Substitutions in an antibody Fv modeled against Polynucleobacter CcmA

The target is the Polynucleobacter protein CcmA, annotated as an integral membrane protein involved in cell shape determination.

Target sequence: MFFKKEIETTSNTSSEMIPANDLLQNEEISEIIQSAPTLPEGQNVRQAGNLVVGEGVCLMGSFNVPNKTIITGLIEGSLATKELLVGKEGRVQGEVNCQLADIAGHVENDLQVHITLTIRASAVITGNIFYHEITIEKGAKISGQLARL

Starting Fv, with the heavy and light chains each numbered sequentially: VH: DVQLQESGPSLVKPSQTLSLTCSVTGDSITKGAWSWIRKFPGNRLEYMGYVFRRGFTKYNPSLKSRISITRDTSKNQYYLDLNSVTTEDTATYYCANGSLSYWGQGTLVTVSA VL: DIVLTQSPATLSVTPGNSVSLSCRASQSVEIFVHWYQQKSHESPRLLIKYSSELQSGIPSRFRGRGRGTRFRLSINSVETEDFGMYFCQQNYLGRRTFGGGTKLEIK

Structure prediction before any mutation:
Amino acid sequence: MFFKKEIETTSNTSSEMIPANDLLQNEEISEIIQSAPTLPEGQNVRQAGNLVVGEGVCLMGSFNVPNKTIITGLIEGSLATKELLVGKEGRVQGEVNCQLADIAGHVENDLQVHITLTIRASAVITGNIFYHEITIEKGAKISGQLARL
Amino acid sequence: DVQLQESGPSLVKPSQTLSLTCSVTGDSITKGAWSWIRKFPGNRLEYMGYVFRRGFTKYNPSLKSRISITRDTSKNQYYLDLNSVTTEDTATYYCANGSLSYWGQGTLVTVSA
Amino acid sequence: DIVLTQSPATLSVTPGNSVSLSCRASQSVEIFVHWYQQKSHESPRLLIKYSSELQSGIPSRFRGRGRGTRFRLSINSVETEDFGMYFCQQNYLGRRTFGGGTKLEIK
């Protein structure tokens, strides 16, 4: 069942353009991932790939991140990941597919969350949003479509 | 509101590059995604790819070695280049927005010796 | 790749009768199927998004349903303006493919 909800929002359309020369290439992601912390000794830990996009980092590309993606910078493109965390300053623009998402920042275009979506009070989301379970904190700004999978 | 119009040659020789232009009015091509689709004889549609906001592109894997989608934001136009064409690339080519809710008229391109 | 199979290839119908067009996906695409109409010498026109969401300006005689691998487009009381090609399209997980189409023609 679709809810078509016209949420009263300020028009925060696509106002912040990042020049193309500020975007990092796909190949630099591997260096960032290698800095992820390791789990304690003695556990049978799966070495699944993580991605951390720090504040001020701008990436463009198609990203397949098997485990966690944490964003306080900018990604433009296509992202597939198990768990997505978009920090308050984080921005994701493009197609996102994940199982778990926690959004405090900006997401634009398509967001498909196949298990649980949490939208924090500071979040600004524009586009098509799909989920199985959703929690929306008071204050979040959503412009577009919400639909349960 | 949004209008798209394809332009380019109607005849291309085998092994050459098929090059098309989509002119967009009523919206900026720097917002959202902008697509190319083609329709073969026999009514089969194929999604070819798109360009997004800051120049990110995503292509149909079957075309990835041959396709390029580029743009000129000052002209509000985006382009299709398809390299090394064969007679099997004969189709009507459409440009469209990302949600595929606005389409151009389509332009027939024939690949023939 | 996800293959969409539309059936029948051609449907002949007398105006006033109702029809149902089938679209089957080779794997689950959840609700991510969309329906387009294309009349002769026209561009495709979006009718229905996400299996069942009727688009603005589309007559209410059009209805979509389905989830997973089986989808249908129904047209109640077909009108002469409804004849043409009908395509389903999916975009599950960012891959976009079209069905082969169903031609709706006057009987």

All structures and binding effects described here are computed, not measured.

The first variant carries heavy Lys58→His, replacing a CDR-H2 lysine that forms a salt bridge with target Glu95. With this substitution, the binder is expected to bind far less tightly than the starting design, which remains the baseline. No reliable binding pose emerges. Histidine is shorter than lysine and mostly uncharged, so it probably cannot maintain the ion pair.

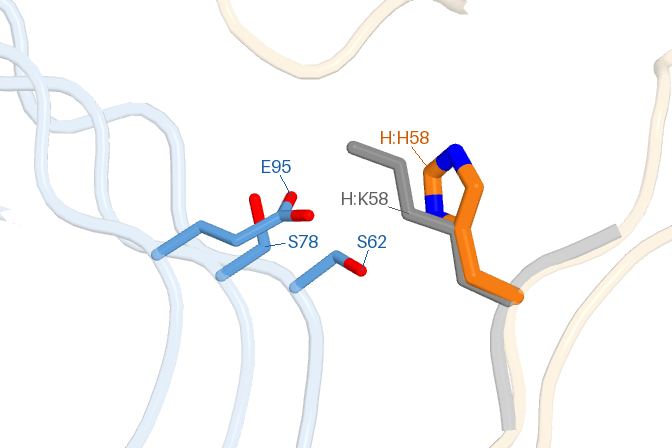
Heavy Lys58→His is overlaid on the baseline pose, with the old side chain in gray, the new one in orange and target Ser62, Ser78 and Glu95 in blue. Throughout, dashed lines are the polar contacts of just the one model drawn; some don't hold up in repeat predictions, and the text doesn't count them.

The next variant is heavy Arg54→Lys + light Tyr92→Trp. The CDR-H2 arginine holds target Glu76 through packing, a salt bridge and a backbone hydrogen bond, and also hydrogen-bonds to target Gln93; the CDR-L3 tyrosine grazes target His114. When the pair is modeled, the complex is strongly destabilized and its geometry becomes uncertain. Lysine keeps the charge but may lack the reach and branched hydrogen bonding of arginine, although the bulkier tryptophan could also contribute.

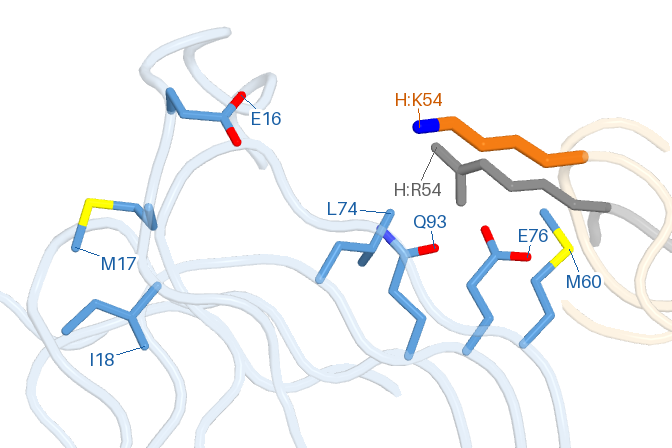
Heavy Arg54→Lys is shown with target Met60, Leu74, Glu76 and Gln93.

Heavy Phe56→Ile alters a CDR-H2 residue that lies against target Met60, Gly61, Glu76 and Gly77 and makes a backbone hydrogen bond to that glutamate. The predicted effect on binding, judged against the baseline, is a large reduction. The Fv cannot be placed reliably. Glycines leave the target's strand backbone exposed, and a flat ring plausibly covers this surface better than a β-branched side chain.

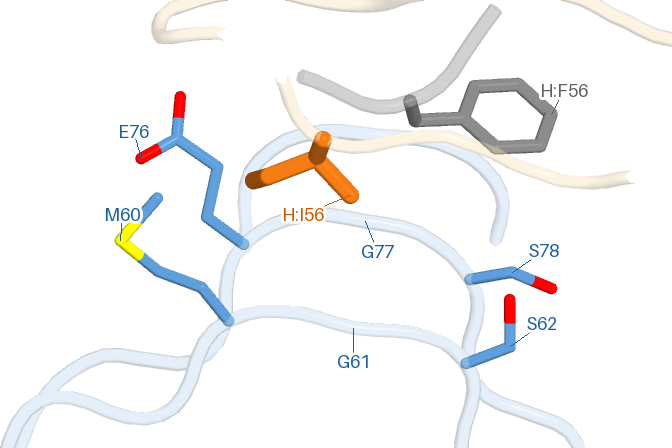
Heavy Phe56→Ile is shown with target Met60, Gly61, Glu76 and Gly77.

Heavy Phe56→Lys + light Leu93→Val replaces the same ring together with a CDR-L3 leucine that rests on target Asn97. Owing to these substitutions, the modeled complex weakens greatly, leaving no well-defined pose. Lysine offers no flat face, despite a charge that might suit target Glu76, and valine has less reach than leucine. Either change could be responsible.

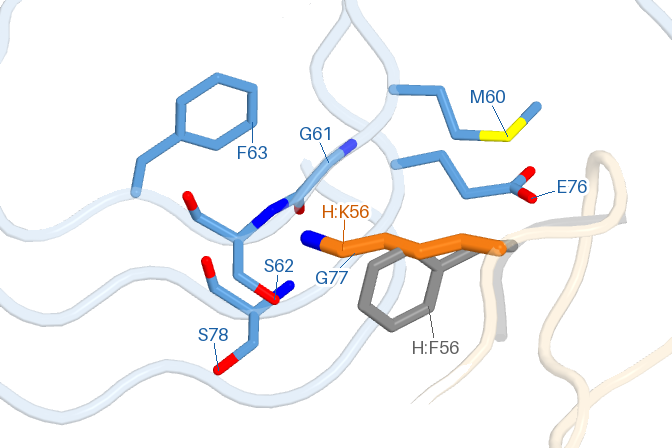
Heavy Phe56→Lys is overlaid on the baseline pose beside target Met60, Gly61, Glu76 and Gly77.

Light Glu30→Trp + Phe32→Gly redistributes bulk in CDR-L1, where the glutamate brushes target His114 and Leu149 and the phenylalanine sits against target Gln112, Phe130 and Leu149. Introduced into this binder, the pair is a major setback for predicted binding. The new contacts cannot be assigned with confidence. Glycine probably leaves a hydrophobic patch uncovered and loosens the loop, a loss that the nearby tryptophan may be unable to offset.

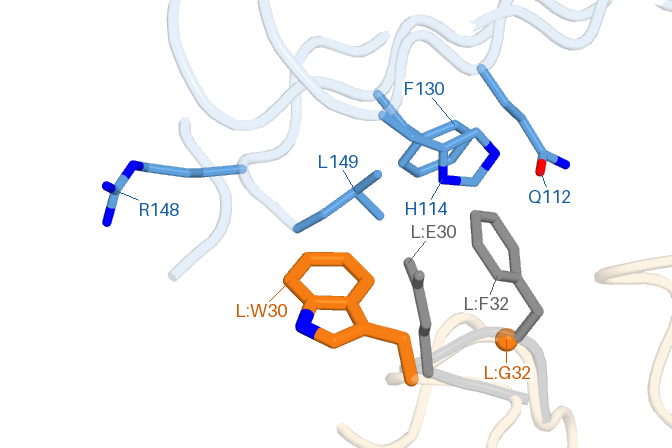
Light Glu30→Trp + Phe32→Gly is overlaid on the baseline pose beside target Gln112, His114, Phe130 and Leu149.

Heavy Lys31→Arg + light Glu30→Tyr changes a CDR-H1 lysine with no persistent target contact and the glutamate bordering target His114 and Leu149. When both are put into the binder, predicted affinity falls sharply. No dependable pose is found, and the sparse original contacts neither explain the loss nor assign it to one substitution.

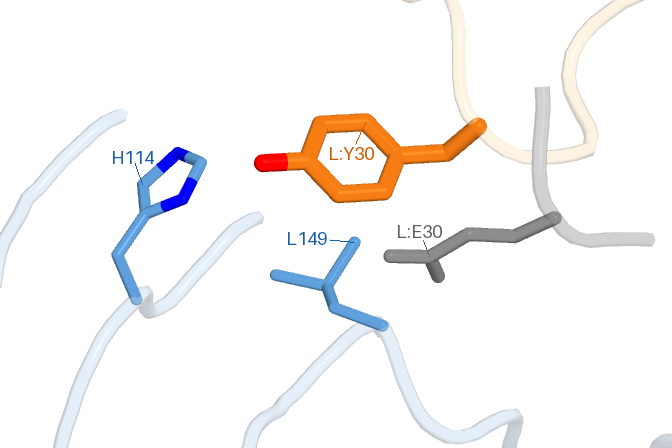
Light Glu30→Tyr is shown with target His114 and Leu149.

Light Glu53→Gln neutralizes a CDR-L2 residue that hydrogen-bonds to target Gln145. With this substitution, the binder is expected to bind more tightly, and the variant becomes the baseline. The pose shifts, but the hydrogen bond persists. A neutral partner needs no countercharge, so the amide may provide the same interaction at a lower cost of shedding water.

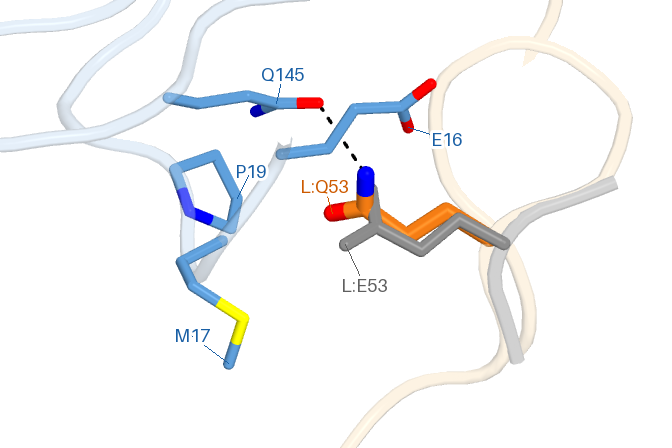
Light Glu53→Gln is shown with target Gln145, with the earlier binder overlaid on the variant's pose.

Light Gly94→Arg + Arg96→Gln relocates a positive charge within CDR-L3. The glycine has no consistent contact, whereas the original arginine forms a salt bridge with target Glu95. When this exchange is modeled, the complex is severely destabilized and adopts no trustworthy pose. Loss of the salt bridge is a likely cause, though an arginine in place of glycine could also crowd the interface.

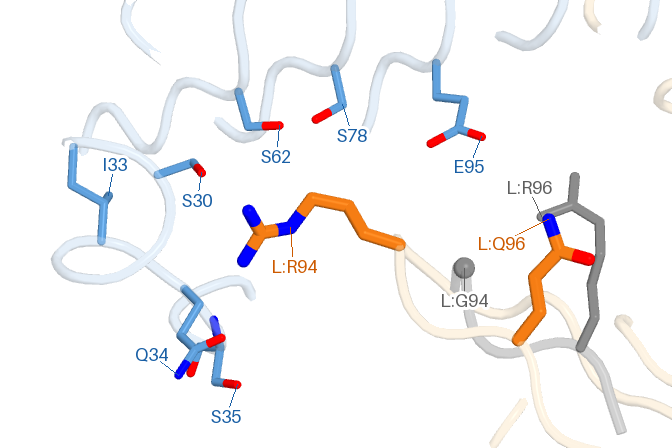
Light Gly94→Arg + Arg96→Gln is shown with target Ser62, Ser78 and Glu95.

Light Ile31→Pro replaces a CDR-L1 side chain nestled against target Phe130 and Leu149. Its computed effect on binding, relative to the baseline, is a large reduction. The binding geometry is unresolved. Proline restricts the backbone and removes its amide hydrogen, so it may distort the loop as well as sacrifice hydrophobic contact.

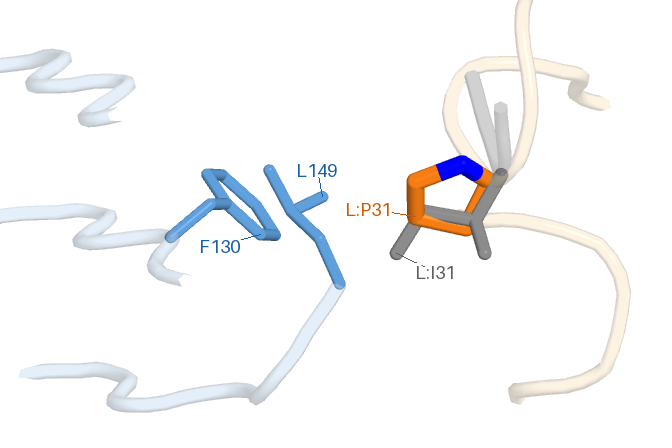
Light Ile31→Pro is overlaid on the baseline pose beside target Phe130 and Leu149.

Heavy Phe56→Trp enlarges the ring covering target Met60, Gly61, Glu76 and Gly77. Owing to this substitution, the complex is predicted to weaken. In a shifted pose, the indole reaches target Ser62 and Ser78 but leaves target Glu76. Heavy Arg53 now meets that glutamate, and light Glu30 hydrogen-bonds to target His132. The loss is milder than with isoleucine, suggesting that this site prefers an aromatic ring and that phenylalanine is the closer fit.

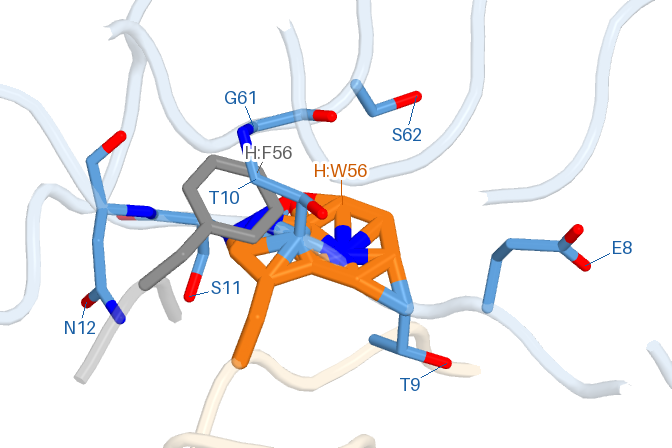
Heavy Phe56→Trp is shown with target Gly61, Ser62 and the stretch from Glu8 to Asn12.

Light Tyr50→Asn + Leu93→Ile changes a CDR-L2 ring lying on target Phe130 and Gln145 and the leucine beside target Asn97. Introduced together, they are a setback for predicted binding. The pose moves, leaving light Asn50 only marginally in contact with target Gln145, and light Ile93 with target Asn21 and Gln112. CDR-H2 gains contacts, but CDR-L1 loses interactions with target Gln112, His114 and Leu149. Removing the ring, altering the leucine's branching, or both may unseat the light chain.

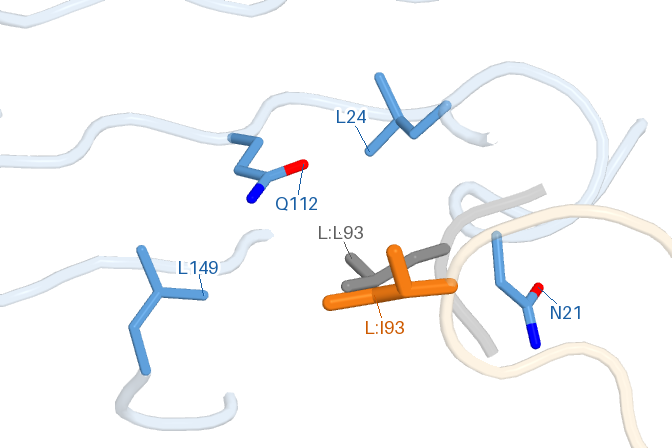
Light Leu93→Ile is shown with target Asn21, Leu24, Gln112 and Leu149, with the earlier binder overlaid on the variant's pose.

Heavy Ala33→Tyr enlarges a CDR-H1 residue that makes no sustained contact. When it is put into the binder, predicted affinity holds about level, and the substitution is not carried forward. The tyrosine settles against target Gly94, Glu95 and Asn109, hydrogen-bonding to the backbone of the first two and to target Asp110. Meanwhile the pose shifts and heavy Phe56 loses its packing against target Glu76, which may cancel the benefit of the added contacts.

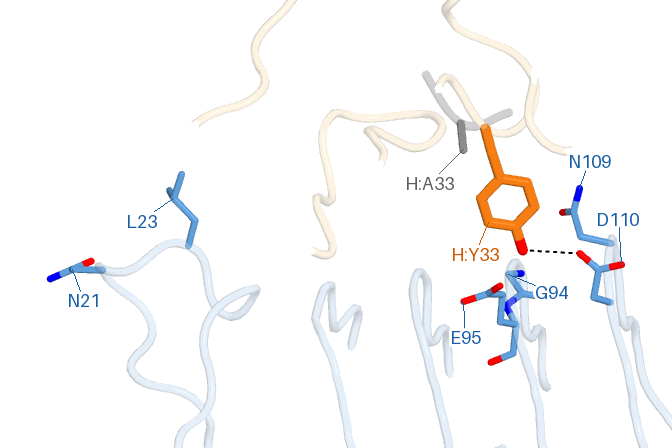
Heavy Ala33→Tyr is shown with target Gly94, Glu95, Asn109 and Asp110.

Light Glu30→Tyr + Phe32→Leu replaces a glutamate that, in the current baseline, hydrogen-bonds to target His114, and the ring contacting target Gln112, Phe130 and Leu149. With this pair, the binder is expected to bind more tightly, and both substitutions enter the baseline. In the adjusted pose, light Tyr30 lies against target His114 and Leu149, and light Leu32 against target Phe130 and Leu149. Light Tyr92 gains a hydrogen bond to target His114, while light Ile31 leaves target Leu149. Leucine plausibly preserves hydrophobic cover that glycine could not, with tyrosine extending it. The same tyrosine fared poorly alongside heavy Lys31→Arg, so its contribution alone is unknown.

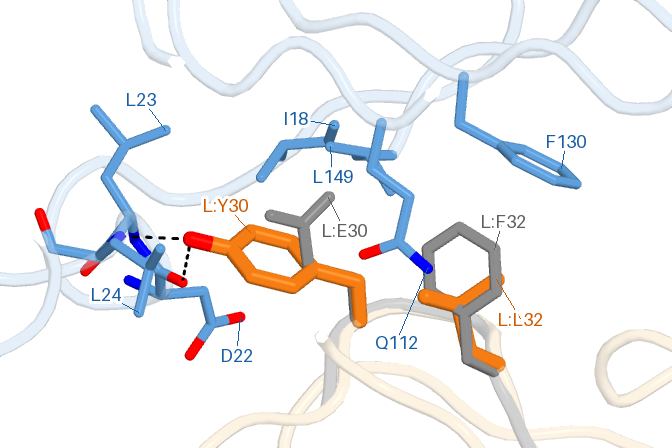
Light Glu30→Tyr + Phe32→Leu is shown with target Gln112, Phe130 and Leu149, with the earlier binder overlaid on the variant's pose.

Heavy Arg53→Lys alters a CDR-H2 residue that leans on target Gln93 and forms a salt bridge with target Glu108. The predicted effect on binding is an improvement over the baseline, and the substitution is retained. Lysine keeps both interactions and also packs against the glutamate. As the pose shifts, light Tyr50 reaches target Asn128 and light Tyr92 loses its hydrogen bond to target His114. The smaller cationic group may fit this site more closely.

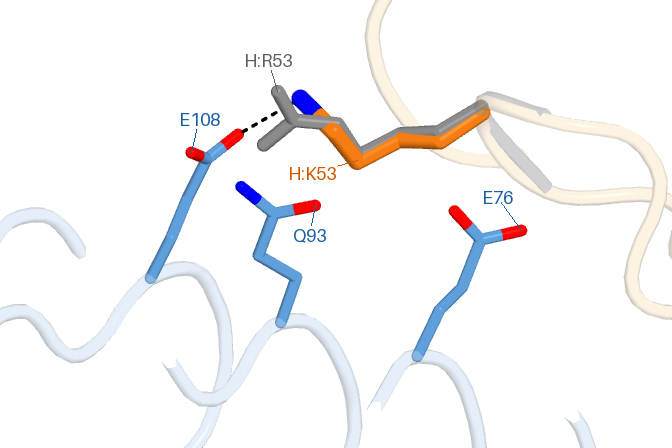
Heavy Arg53→Lys is shown with target Glu76, Gln93 and Glu108, with the earlier binder overlaid on the variant's pose.

Light Asn91→Thr + Gly94→His modifies CDR-L3, where the asparagine makes a backbone hydrogen bond to target Gln112 and the glycine now skims target Glu95 and Asn97. Owing to these substitutions, the modeled complex strengthens, and the variant becomes the baseline. Threonine retains the backbone bond. Histidine fits against target Glu95, Val96, Asp110 and Gln112 and hydrogen-bonds to target Asn97 and Asp110. In the shifted pose, light Leu93 gains a backbone hydrogen bond to target Asn97, and light Tyr50 loses its packing with target Asn128. The imidazole appears to fill a vacant polar site, although its effect is not separated from that of threonine.

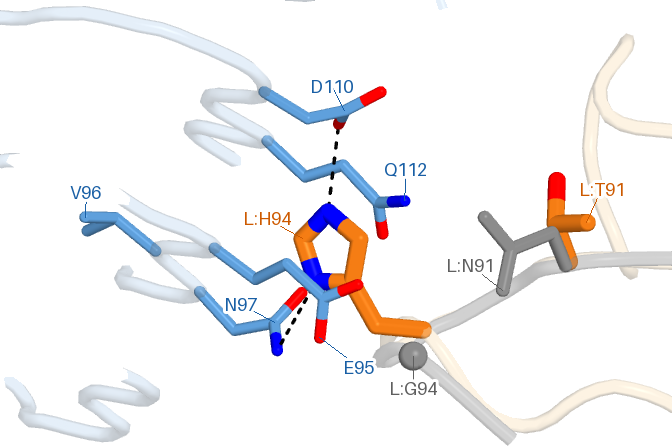
Light Asn91→Thr + Gly94→His is shown with target Glu95, Val96, Asn97, Asp110 and Gln112, with the earlier binder overlaid on the variant's pose.

Heavy Tyr59→His + light Gln27→Asn changes residues in CDR-H2 and CDR-L1 that make no regular contact with the target. Introduced into this binder, the pair is roughly neutral for predicted binding and is not retained. The pose shifts and heavy Lys58 gains a hydrogen bond to target Ser78, but neither new residue engages the target, which probably explains the lack of effect.

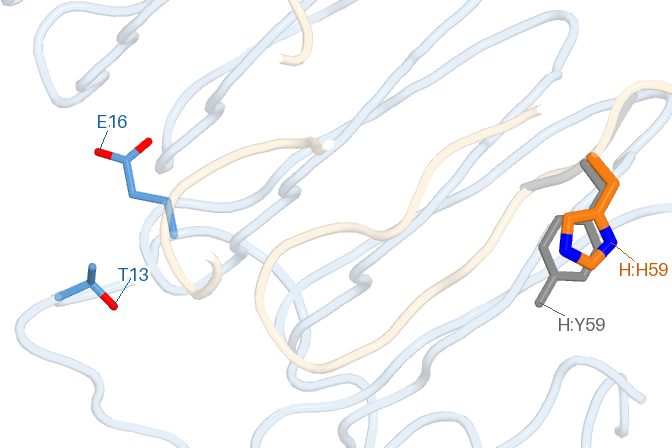
Heavy Tyr59→His is shown with target Thr13 and Glu16.

The best design overall combines heavy Arg53→Lys with light Glu30→Tyr + Phe32→Leu + Glu53→Gln + Asn91→Thr + Gly94→His. It is predicted to bind far more tightly than the starting Fv, through a confidently modeled interface.

Final Fv: VH: DVQLQESGPSLVKPSQTLSLTCSVTGDSITKGAWSWIRKFPGNRLEYMGYVFKRGFTKYNPSLKSRISITRDTSKNQYYLDLNSVTTEDTATYYCANGSLSYWGQGTLVTVSA VL: DIVLTQSPATLSVTPGNSVSLSCRASQSVYILVHWYQQKSHESPRLLIKYSSQLQSGIPSRFRGRGRGTRFRLSINSVETEDFGMYFCQQTYLHRRTFGGGTKLEIK

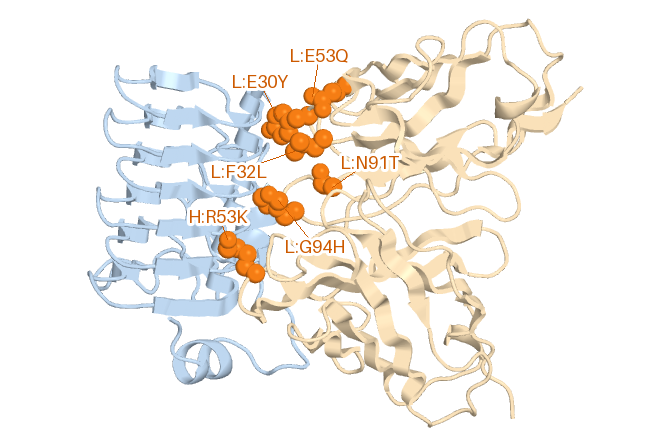
The whole final complex is shown with the target in pale blue, the binder in pale orange and the side chains that differ from the start as orange spheres.

The predictions favor a binder that meets the acidic residues on the target's strands with positive charges: heavy Lys58 and light Arg96 at target Glu95, heavy Arg54 at target Glu76, and heavy Lys53, preferred there to arginine, at target Glu108. Aromatic rings accompany these ion pairs, with heavy Tyr50 against target Glu95 and heavy Phe52 over target Gln93 and Gly94. At heavy position 56, phenylalanine suits the surface around target Gly61 and Gly77 better than isoleucine or tryptophan.

Around target Phe130 and Leu149, the models favor hydrophobic cover from light Tyr30, Ile31, Leu32 and Tyr50. Nearby polar sites are served by hydrogen-bonding groups: a neutral amide at light position 53 for target Gln145, and light His94, introduced with Thr91, for target Asn97 and Asp110.

The predictions argue against removing the salt bridges to target Glu95, placing proline or glycine at the contacting positions of CDR-L1, or shrinking light Tyr50. Variants replacing heavy Arg54 or light Leu93 also fare poorly, although these cautions, like several of the others, rest on paired substitutions. Additional contacts are not sufficient by themselves, since a larger side chain can reach more of the target without improving predicted binding.